The binder covered a surface of the endoribonuclease YoeB, from an unclassified Synechococcus, where a strand near the N-terminus runs beside helices. The middle of this patch is hydrophobic, and charged side chains line its rim.

Target sequence: MWRLLFTKDAEKDMANLFSVAPSTRKKVLELLQTIQEDPRRPPYKALKGDLKGALSRRVNHKHRLVYEILPEEKLVKMIPALTHYGD

Starting minibinder, 94 residues: SNYEGMSIPDLVIRTTDPKIKKVFDELQEVLRKILKALKEGAPPEEVRRLIREATRLYRRLKKIAKKHPELREGIDMLKELIEMLREELKKAEQ

In silico complex, binder last:
Amino acid sequence: MWRLLFTKDAEKDMANLFSVAPSTRKKVLELLQTIQEDPRRPPYKALKGDLKGALSRRVNHKHRLVYEILPEEKLVKMIPALTHYGD
Amino acid sequence: SNYEGMSIPDLVIRTTDPKIKKVFDELQEVLRKILKALKEGAPPEEVRRLIREATRLYRRLKKIAKKHPELREGIDMLKELIEMLREELKKAEQ
Repeated sequence: MWRLLFTKDAEKDMANLFSVAPSTRKKVLELLQTIQEDPRRPPYKALKGDLKGALSRRVNHKHRLVYEILPEEKLVKMIPALTHYGD
Repeated sequence: SNYEGMSIPDLVIRTTDPKIKKVFDELQEVLRKILKALKEGAPPEEVRRLIREATRLYRRLKKIAKKHPELREGIDMLKELIEMLREELKKAEQ
């Protein structure tokens, strides 16, 4: 399984997501499990522009998890999820 | 109980300090025990005892990593998982 590395801002976003609602928290944990099993398993959105190389998965109508795959370390780097980058 | 598909994330803390890494990993293992106990319908007293153990490990982790502000984010993520599990226990006790 892939291990997760959170950036400072991604951790802050995660704390916020856990406080939104139990269903949102459950969805986040389910998505993190999917990412750890296979970070490239559809469905996901490949981001472009400044975030080229990052992938995104929807949590709810407002929030997405955004992450970058580090294959050499078998890590997934979680990056800020609450910032919408005009995609 | 609505724990299907829920798991504790396998988090990495980047440090060369083996004491910090050991306590970080130990705390994650206790969190997995808590979730497993909730899934299995363990007595609330058993789950509460495990949550107290997780809280003690978190406090120790903060103390031994006090001079490592770059590690705070990973450590605080474990705090958020503890609070999530505490809330799940509260729901299970109703």

All structures and binding outcomes here were computed predictions, with nothing measured experimentally.

In the starting model, the binder's N-terminal loop lay along the target strand. Its Asp10 and Val12 made main-chain hydrogen bonds with target Leu4, while its Pro9 and Leu11 rested on nearby nonpolar side chains. The binder's third helix set Met77, Leu81 and Met84 against the patch formed by target Phe6, Met14, Phe18 and Leu29. Each variant was made from, and compared with, the best design up to that point, called the template.

## Variant 1: positions 6 and 14

The predicted interface after Met6Trp and Arg14Ile was plausibly less stable. In the template, these loop residues had touched target Lys26 and Leu5, respectively. Both replacements traded a flexible side chain for a stiffer one, but the variant could not be placed reliably on the target, so the cause stayed unclear.

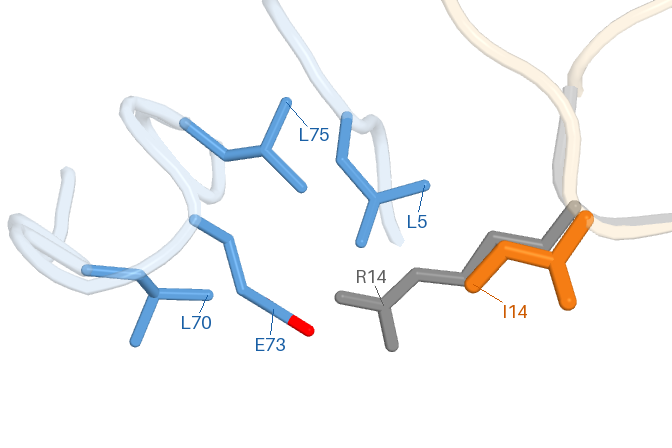
Arg14Ile overlaid on the template's pose, with the old side chain gray, the new one orange, and target Leu5, Leu70, Glu73 and Leu75 blue. Each close-up shows one of several predicted models, with close polar atoms joined by dashes; the discussion ignores those that don't recur across predictions.

## Variant 2: positions 14 and 81

Arg14Met with Leu81Ile was predicted to be unfavorable for binding. Binder Arg14 had lain against target Leu5, and binder Leu81 against target Phe18 and Leu29. Isoleucine branches closer to the backbone than leucine and may have fitted this helical site less well, though no dependable complex emerged to show it.

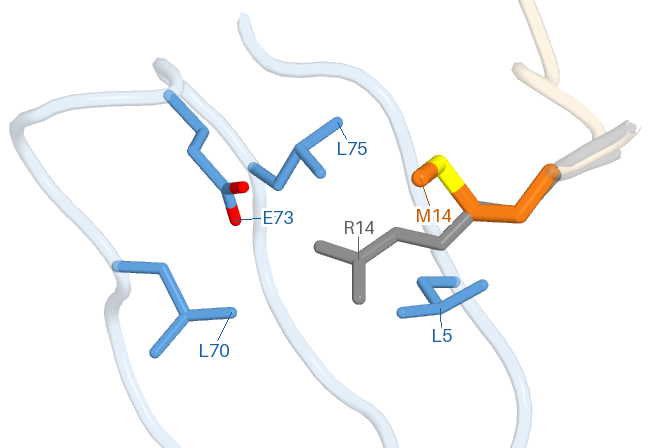
Arg14Met superposed on the template's pose, near target Leu5, Leu70, Glu73 and Leu75.

## Variant 3: positions 6 and 10

The computed binding call for Met6Glu with Asp10Lys was a loss. Binder Met6 had contacted target Lys26, and binder Asp10 had formed a salt bridge with target Arg3. A lysine there could repel that arginine, but the variant's placement was too uncertain to confirm this.

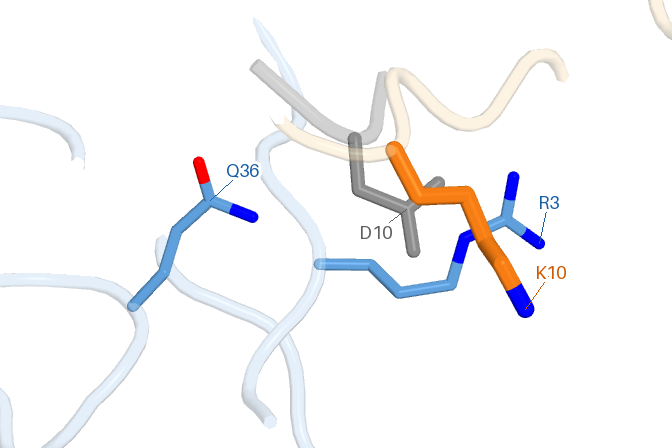
Asp10Lys laid onto the template's pose, beside target Arg3 and Gln36.

## Variant 4: positions 10 and 80

For Asp10Gln with Glu80Ala, modelled binding fell below the template's. Glutamine removed the loop's charge facing target Arg3, and alanine removed most of the helical side chain that had leaned on target Phe18. With no trustworthy arrangement of the chains, neither replacement could be singled out.

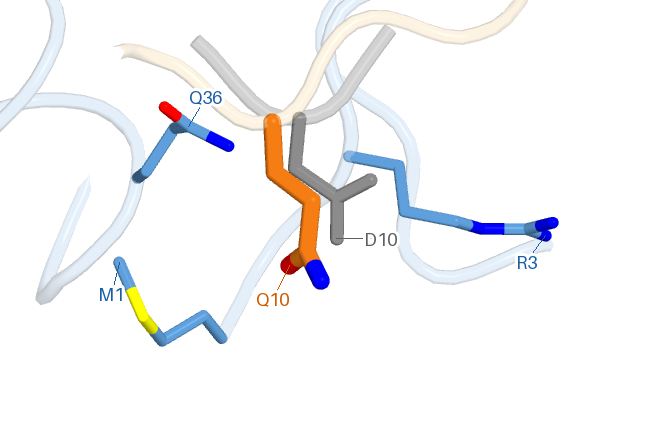
Asp10Gln with target Met1, Arg3 and Gln36.

## Variant 5: positions 6 and 80

Per the model, Met6Tyr with Glu80Met probably impaired recognition of the target. Methionine would seem a reasonable neighbour for target Phe18, but it came with a bulky ring at the loop position that had met target Lys26. The binder found no well-defined position, so contacts could not explain the loss.

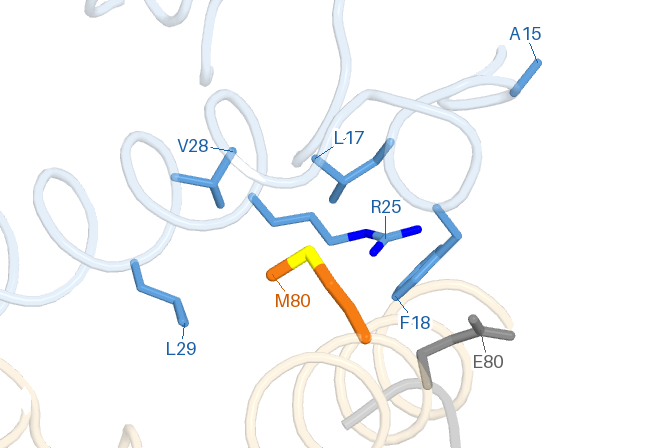
Glu80Met among target residues including Ala15, Phe18, Arg25 and Leu29.

## Variant 6: positions 10 and 73

Predicted binding after Asp10Ala and Glu73Gln was weaker. Binder Glu73 had sat close to the like charge of target Glu11, a repulsion that glutamine should relieve. Alanine, however, gave up both packing and charge pairing with target Arg3. The resulting complex was too doubtful to separate these effects.

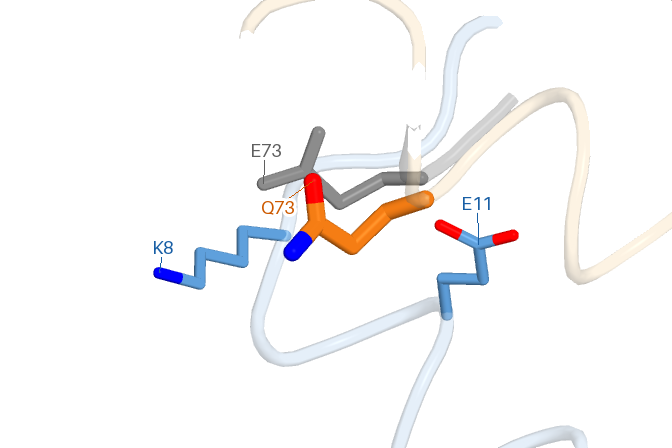
Binder Glu73Gln overlaid on the template's pose, near target Lys8 and Glu11.

## Variant 7: positions 74 and 87

Gly74Glu with Glu87Phe gave a modelled interface that was plausibly less stable. The backbone of binder Gly74 had hydrogen-bonded to target Glu11, and binder Glu87 had paired with target Arg25. Crowding an acid against the first and removing one from the second may both have hurt, although the new geometry was unresolved.

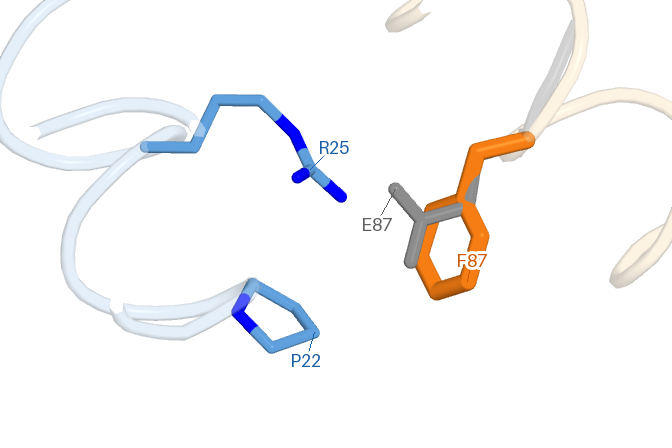
Glu87Phe superposed on the template's pose, beside target Pro22 and Arg25.

## Variant 8: positions 10 and 14

Asp10Leu with Arg14Lys was unfavorable for computed binding. Lysine kept a long, positive side chain at the position beside target Leu5, whereas leucine put hydrocarbon into the polar surroundings of target Arg3 and Gln36. Leucine seemed the likelier cause, but no reliable structure supported that inference.

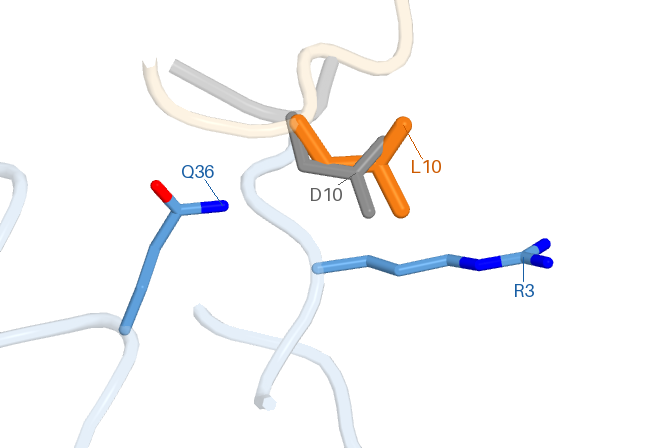
Asp10Leu beside target Arg3 and Gln36.

## Variant 9: positions 84 and 87

The prediction for Met84Gln with Glu87Asp was a loss of binding. Binder Met84 had rested on target Arg25 and Leu29, and binder Glu87 had reached that arginine's charged tip. A polar amide and a shorter acid might serve these roles less well, though the variant never settled convincingly on the target.

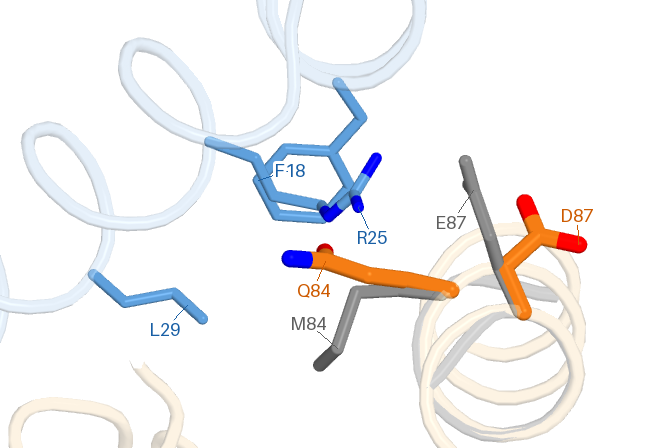
Met84Gln and Glu87Asp laid onto the template's pose, with target Phe18, Arg25 and Leu29.

## Variant 10: positions 12 and 73

For Val12Glu with Glu73Gly, predicted binding showed a large gain over the template. Binder Glu12 kept the main-chain bond to target Leu4, formed a salt bridge with target Arg3 and reached target Leu75. Glycine at binder position 73 only grazed the target, but it removed the acid that had faced target Glu11.

Nearby, the backbone of binder Gly74 switched its hydrogen bond from target Glu11 to the main chain of target Phe6, and binder Met6 left target Lys26. Better charge matching at both edited sites probably contributed, in unknown shares. This variant became the template.

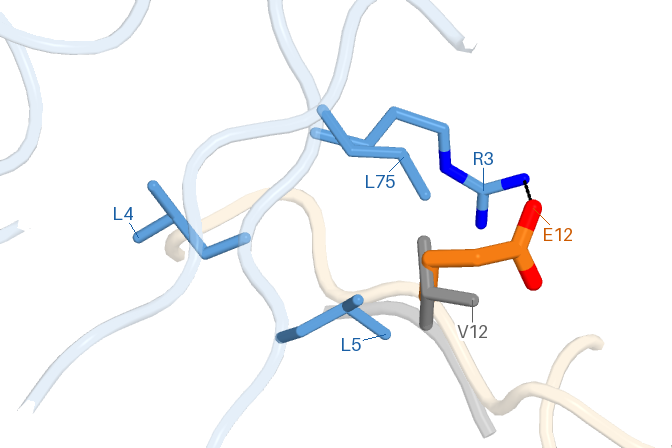
Val12Glu with target Arg3, Leu4, Leu5 and Leu75.

## Variant 11: positions 12 and 77

Per the model, Glu12Ile with Met77Leu probably impaired recognition severely. Isoleucine could not keep the salt bridge to target Arg3, and leucine lacks the reach of the methionine that had spanned target Phe6, Met14 and Phe18. Either could have mattered, as no credible binding mode remained to inspect.

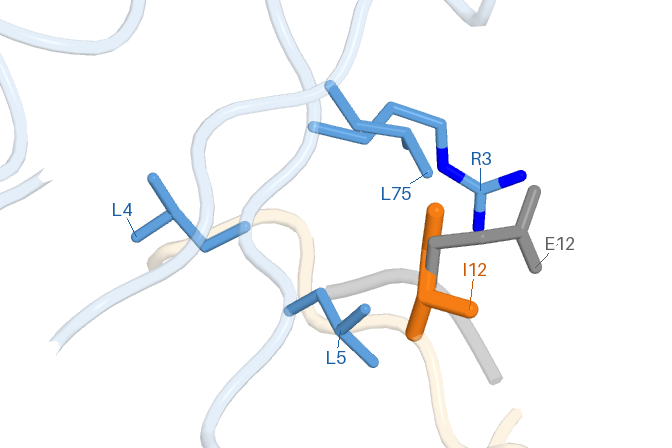
Glu12Ile near target Arg3, Leu4, Leu5 and Leu75.

## Variant 12: positions 12 and 84

Binding after Glu12Val and Met84Leu was expected to be weaker. Valine retained the backbone bond to target Leu4 and added contact with target Leu5, but lost the charge pairing with target Arg3. Binder Leu84 still met target Phe18 and Arg25 but no longer reached Leu29. The extra packing along the strand apparently did not compensate.

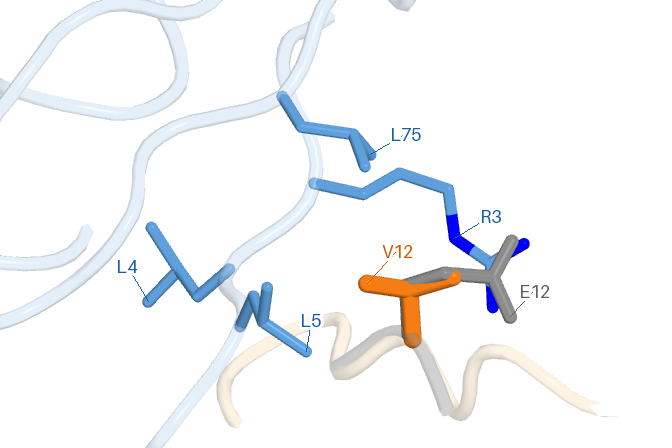
Glu12Val beside target Arg3, Leu4, Leu5 and Leu75.

## Variant 13: positions 10 and 77

The computed interface after Asp10Glu and Met77Leu was plausibly far less stable. Binder Glu10 kept its backbone hydrogen bonds but disengaged from target Arg3, while binder Leu77 lost touch with target Met14. Elsewhere, binder Ser7, Gly74 and Glu88 lost polar links to target Gln33, Phe6 and Arg25, respectively, so these conservative replacements disturbed a wide area. Both variants carrying Met77Leu fell steeply, which implicated that replacement without isolating it.

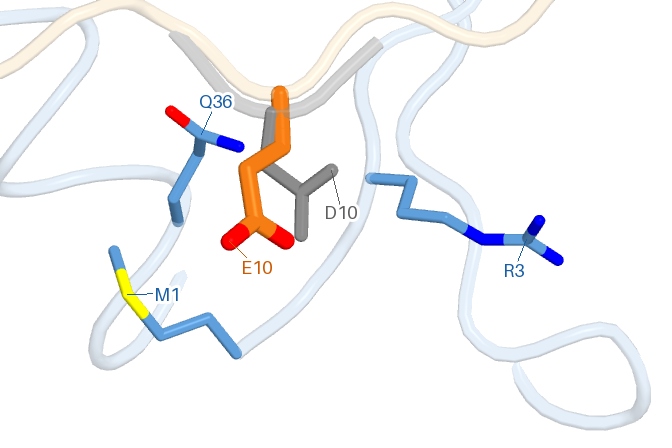
Asp10Glu with target Met1, Arg3 and Gln36.

## Variant 14: positions 12 and 84

Glu12Val with Met84Phe was modelled as unfavorable for binding. Valine again forfeited the salt bridge to target Arg3. Phenylalanine touched target Arg25 and Leu29 but not Phe18, and the links from binder Gly74 to target Phe6 and from binder Glu88 to target Arg25 disappeared. Because Glu12Val accompanied both this ring and the earlier leucine, the cost of replacing binder Met84 remained uncertain.

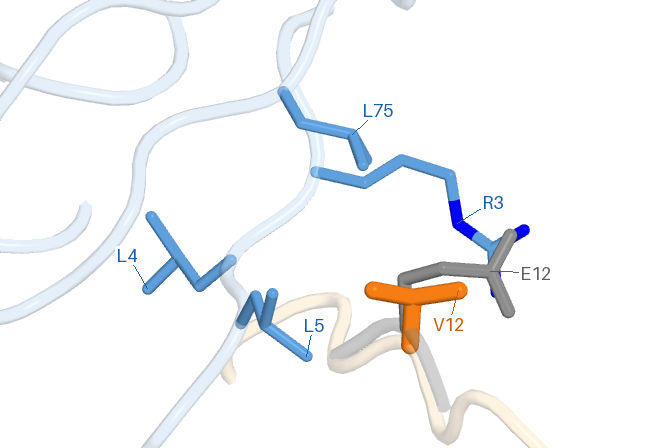
Glu12Val among target Arg3, Leu4, Leu5 and Leu75.

## Variant 15: positions 69 and 76

The predicted binding call for Pro69Asp with Asp76Ser was a gain. Binder Pro69 had made no consistent contact, whereas aspartate formed a salt bridge with target Lys8. Serine stayed against target Glu11 without the old aspartate's repulsion. Binder Arg72 now paired with that glutamate, and binder Glu80 no longer held its charge close to it. Together the replacements seemed to suit the charges along this rim, and both were carried into the template.

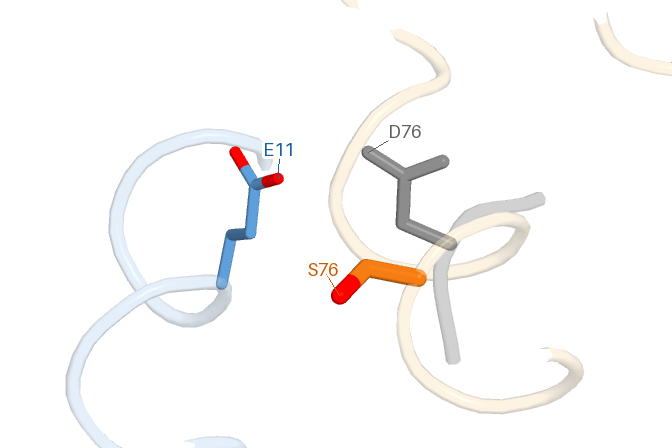
Asp76Ser next to target Glu11.

## Variant 16: positions 12 and 81

For Glu12Ser with Leu81Pro, computed binding showed a large loss relative to the template. Serine could not form the salt bridge with target Arg3. Proline, which has no amide hydrogen to donate, probably distorted the third helix where leucine had met target Phe18. The complex was too poorly defined to check this.

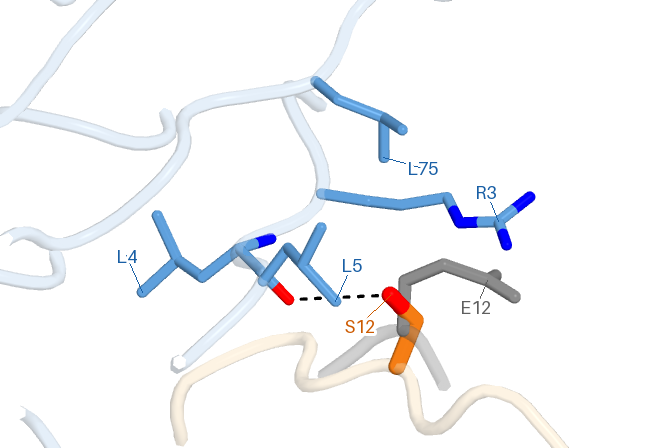
Glu12Ser with target Arg3, Leu4, Leu5 and Leu75.

## Variant 17: positions 14 and 72

Per the model, Arg14Lys with Arg72Asn probably left recognition intact. Binder Lys14 reproduced arginine's contact with target Leu5 and its salt bridge with target Glu73. Binder Asn72 only brushed target Glu11, while binder Asp69 gained packing against target Lys8. The salt bridge from binder Arg72 therefore looked dispensable. The template stayed unchanged.

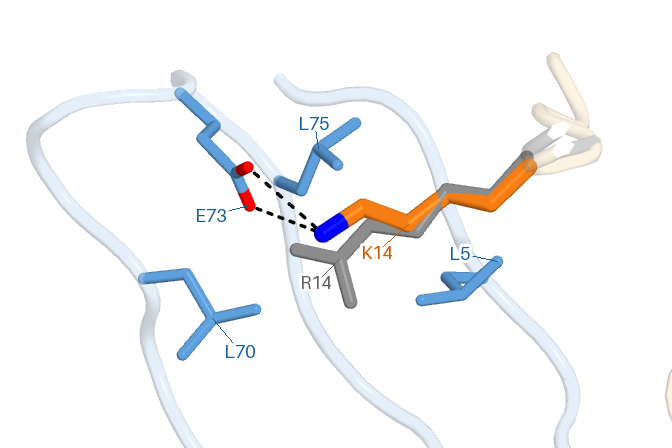
Arg14Lys near target Leu5, Leu70, Glu73 and Leu75.

## Variant 18: positions 10 and 80

Predicted binding after Asp10Gln and Glu80Leu was stronger. Binder Leu80 kept the contacts with target Ala15 and Phe18 and added Met14, extending the hydrophobic cover. Binder Gln10 let go of target Arg3 but preserved its backbone bonds to target Leu4 and Gln36.

Asp10Gln had fared worse in variant 4, alongside Glu80Ala. Leucine's greater bulk may explain the difference, or binder Glu12, now paired with target Arg3, may have made the aspartate redundant. Both replacements were kept.

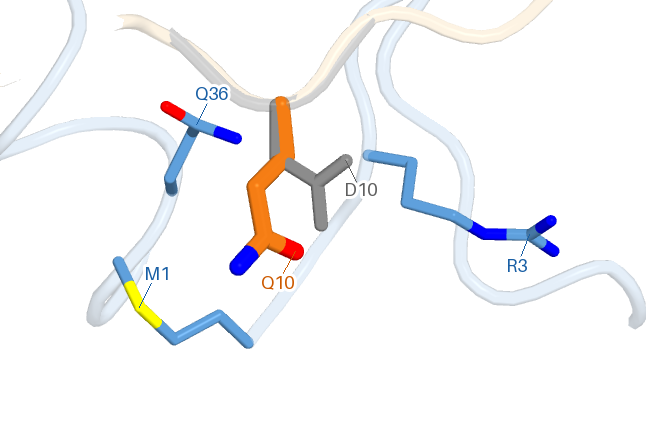
Asp10Gln beside target Met1, Arg3 and Gln36.

## The best design and the target's preferences

Variant 18 ranked best overall, with predicted binding far above the start. It carried Asp10Gln, Val12Glu, Pro69Asp, Glu73Gly, Asp76Ser and Glu80Leu.

Final sequence: SNYEGMSIPQLEIRTTDPKIKKVFDELQEVLRKILKALKEGAPPEEVRRLIREATRLYRRLKKIAKKHDELRGGISMLKLLIEMLREELKKAEQ

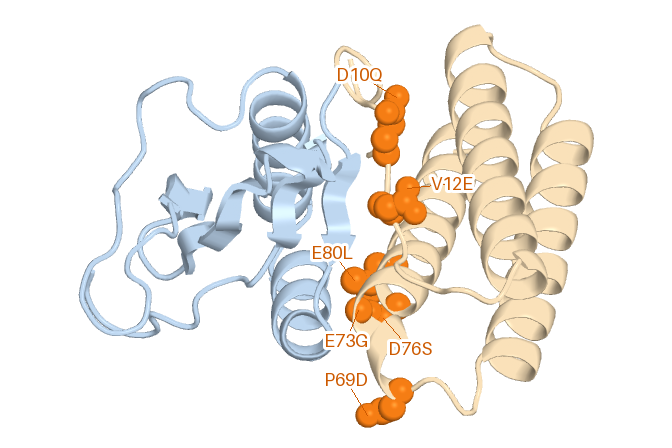
The whole final complex, with the target pale blue, the binder pale orange and side chains that differ from the start as orange spheres.

Since replacements always came in pairs, preferences at single positions remained inferences. Along the strand, the predictions favored a loop whose backbone at positions 10 and 12 bonded to target Leu4, with glutamate at 12 facing target Arg3. Binder position 10 could then be glutamine, and position 14 accepted arginine or lysine.

Over the hydrophobic centre, they favored sizeable nonpolar side chains: binder Leu11, Met77, Leu80, Leu81 and Met84. At the rim, they favored acids at binder position 69 for target Lys8 and at 87 and 88 for target Arg25, with small, neutral residues at binder positions 73 and 76.

The predictions argued against crowding acids around target Glu11, removing the acid at binder position 12, shortening binder Met77 to leucine, or putting proline in the middle of the binding helix.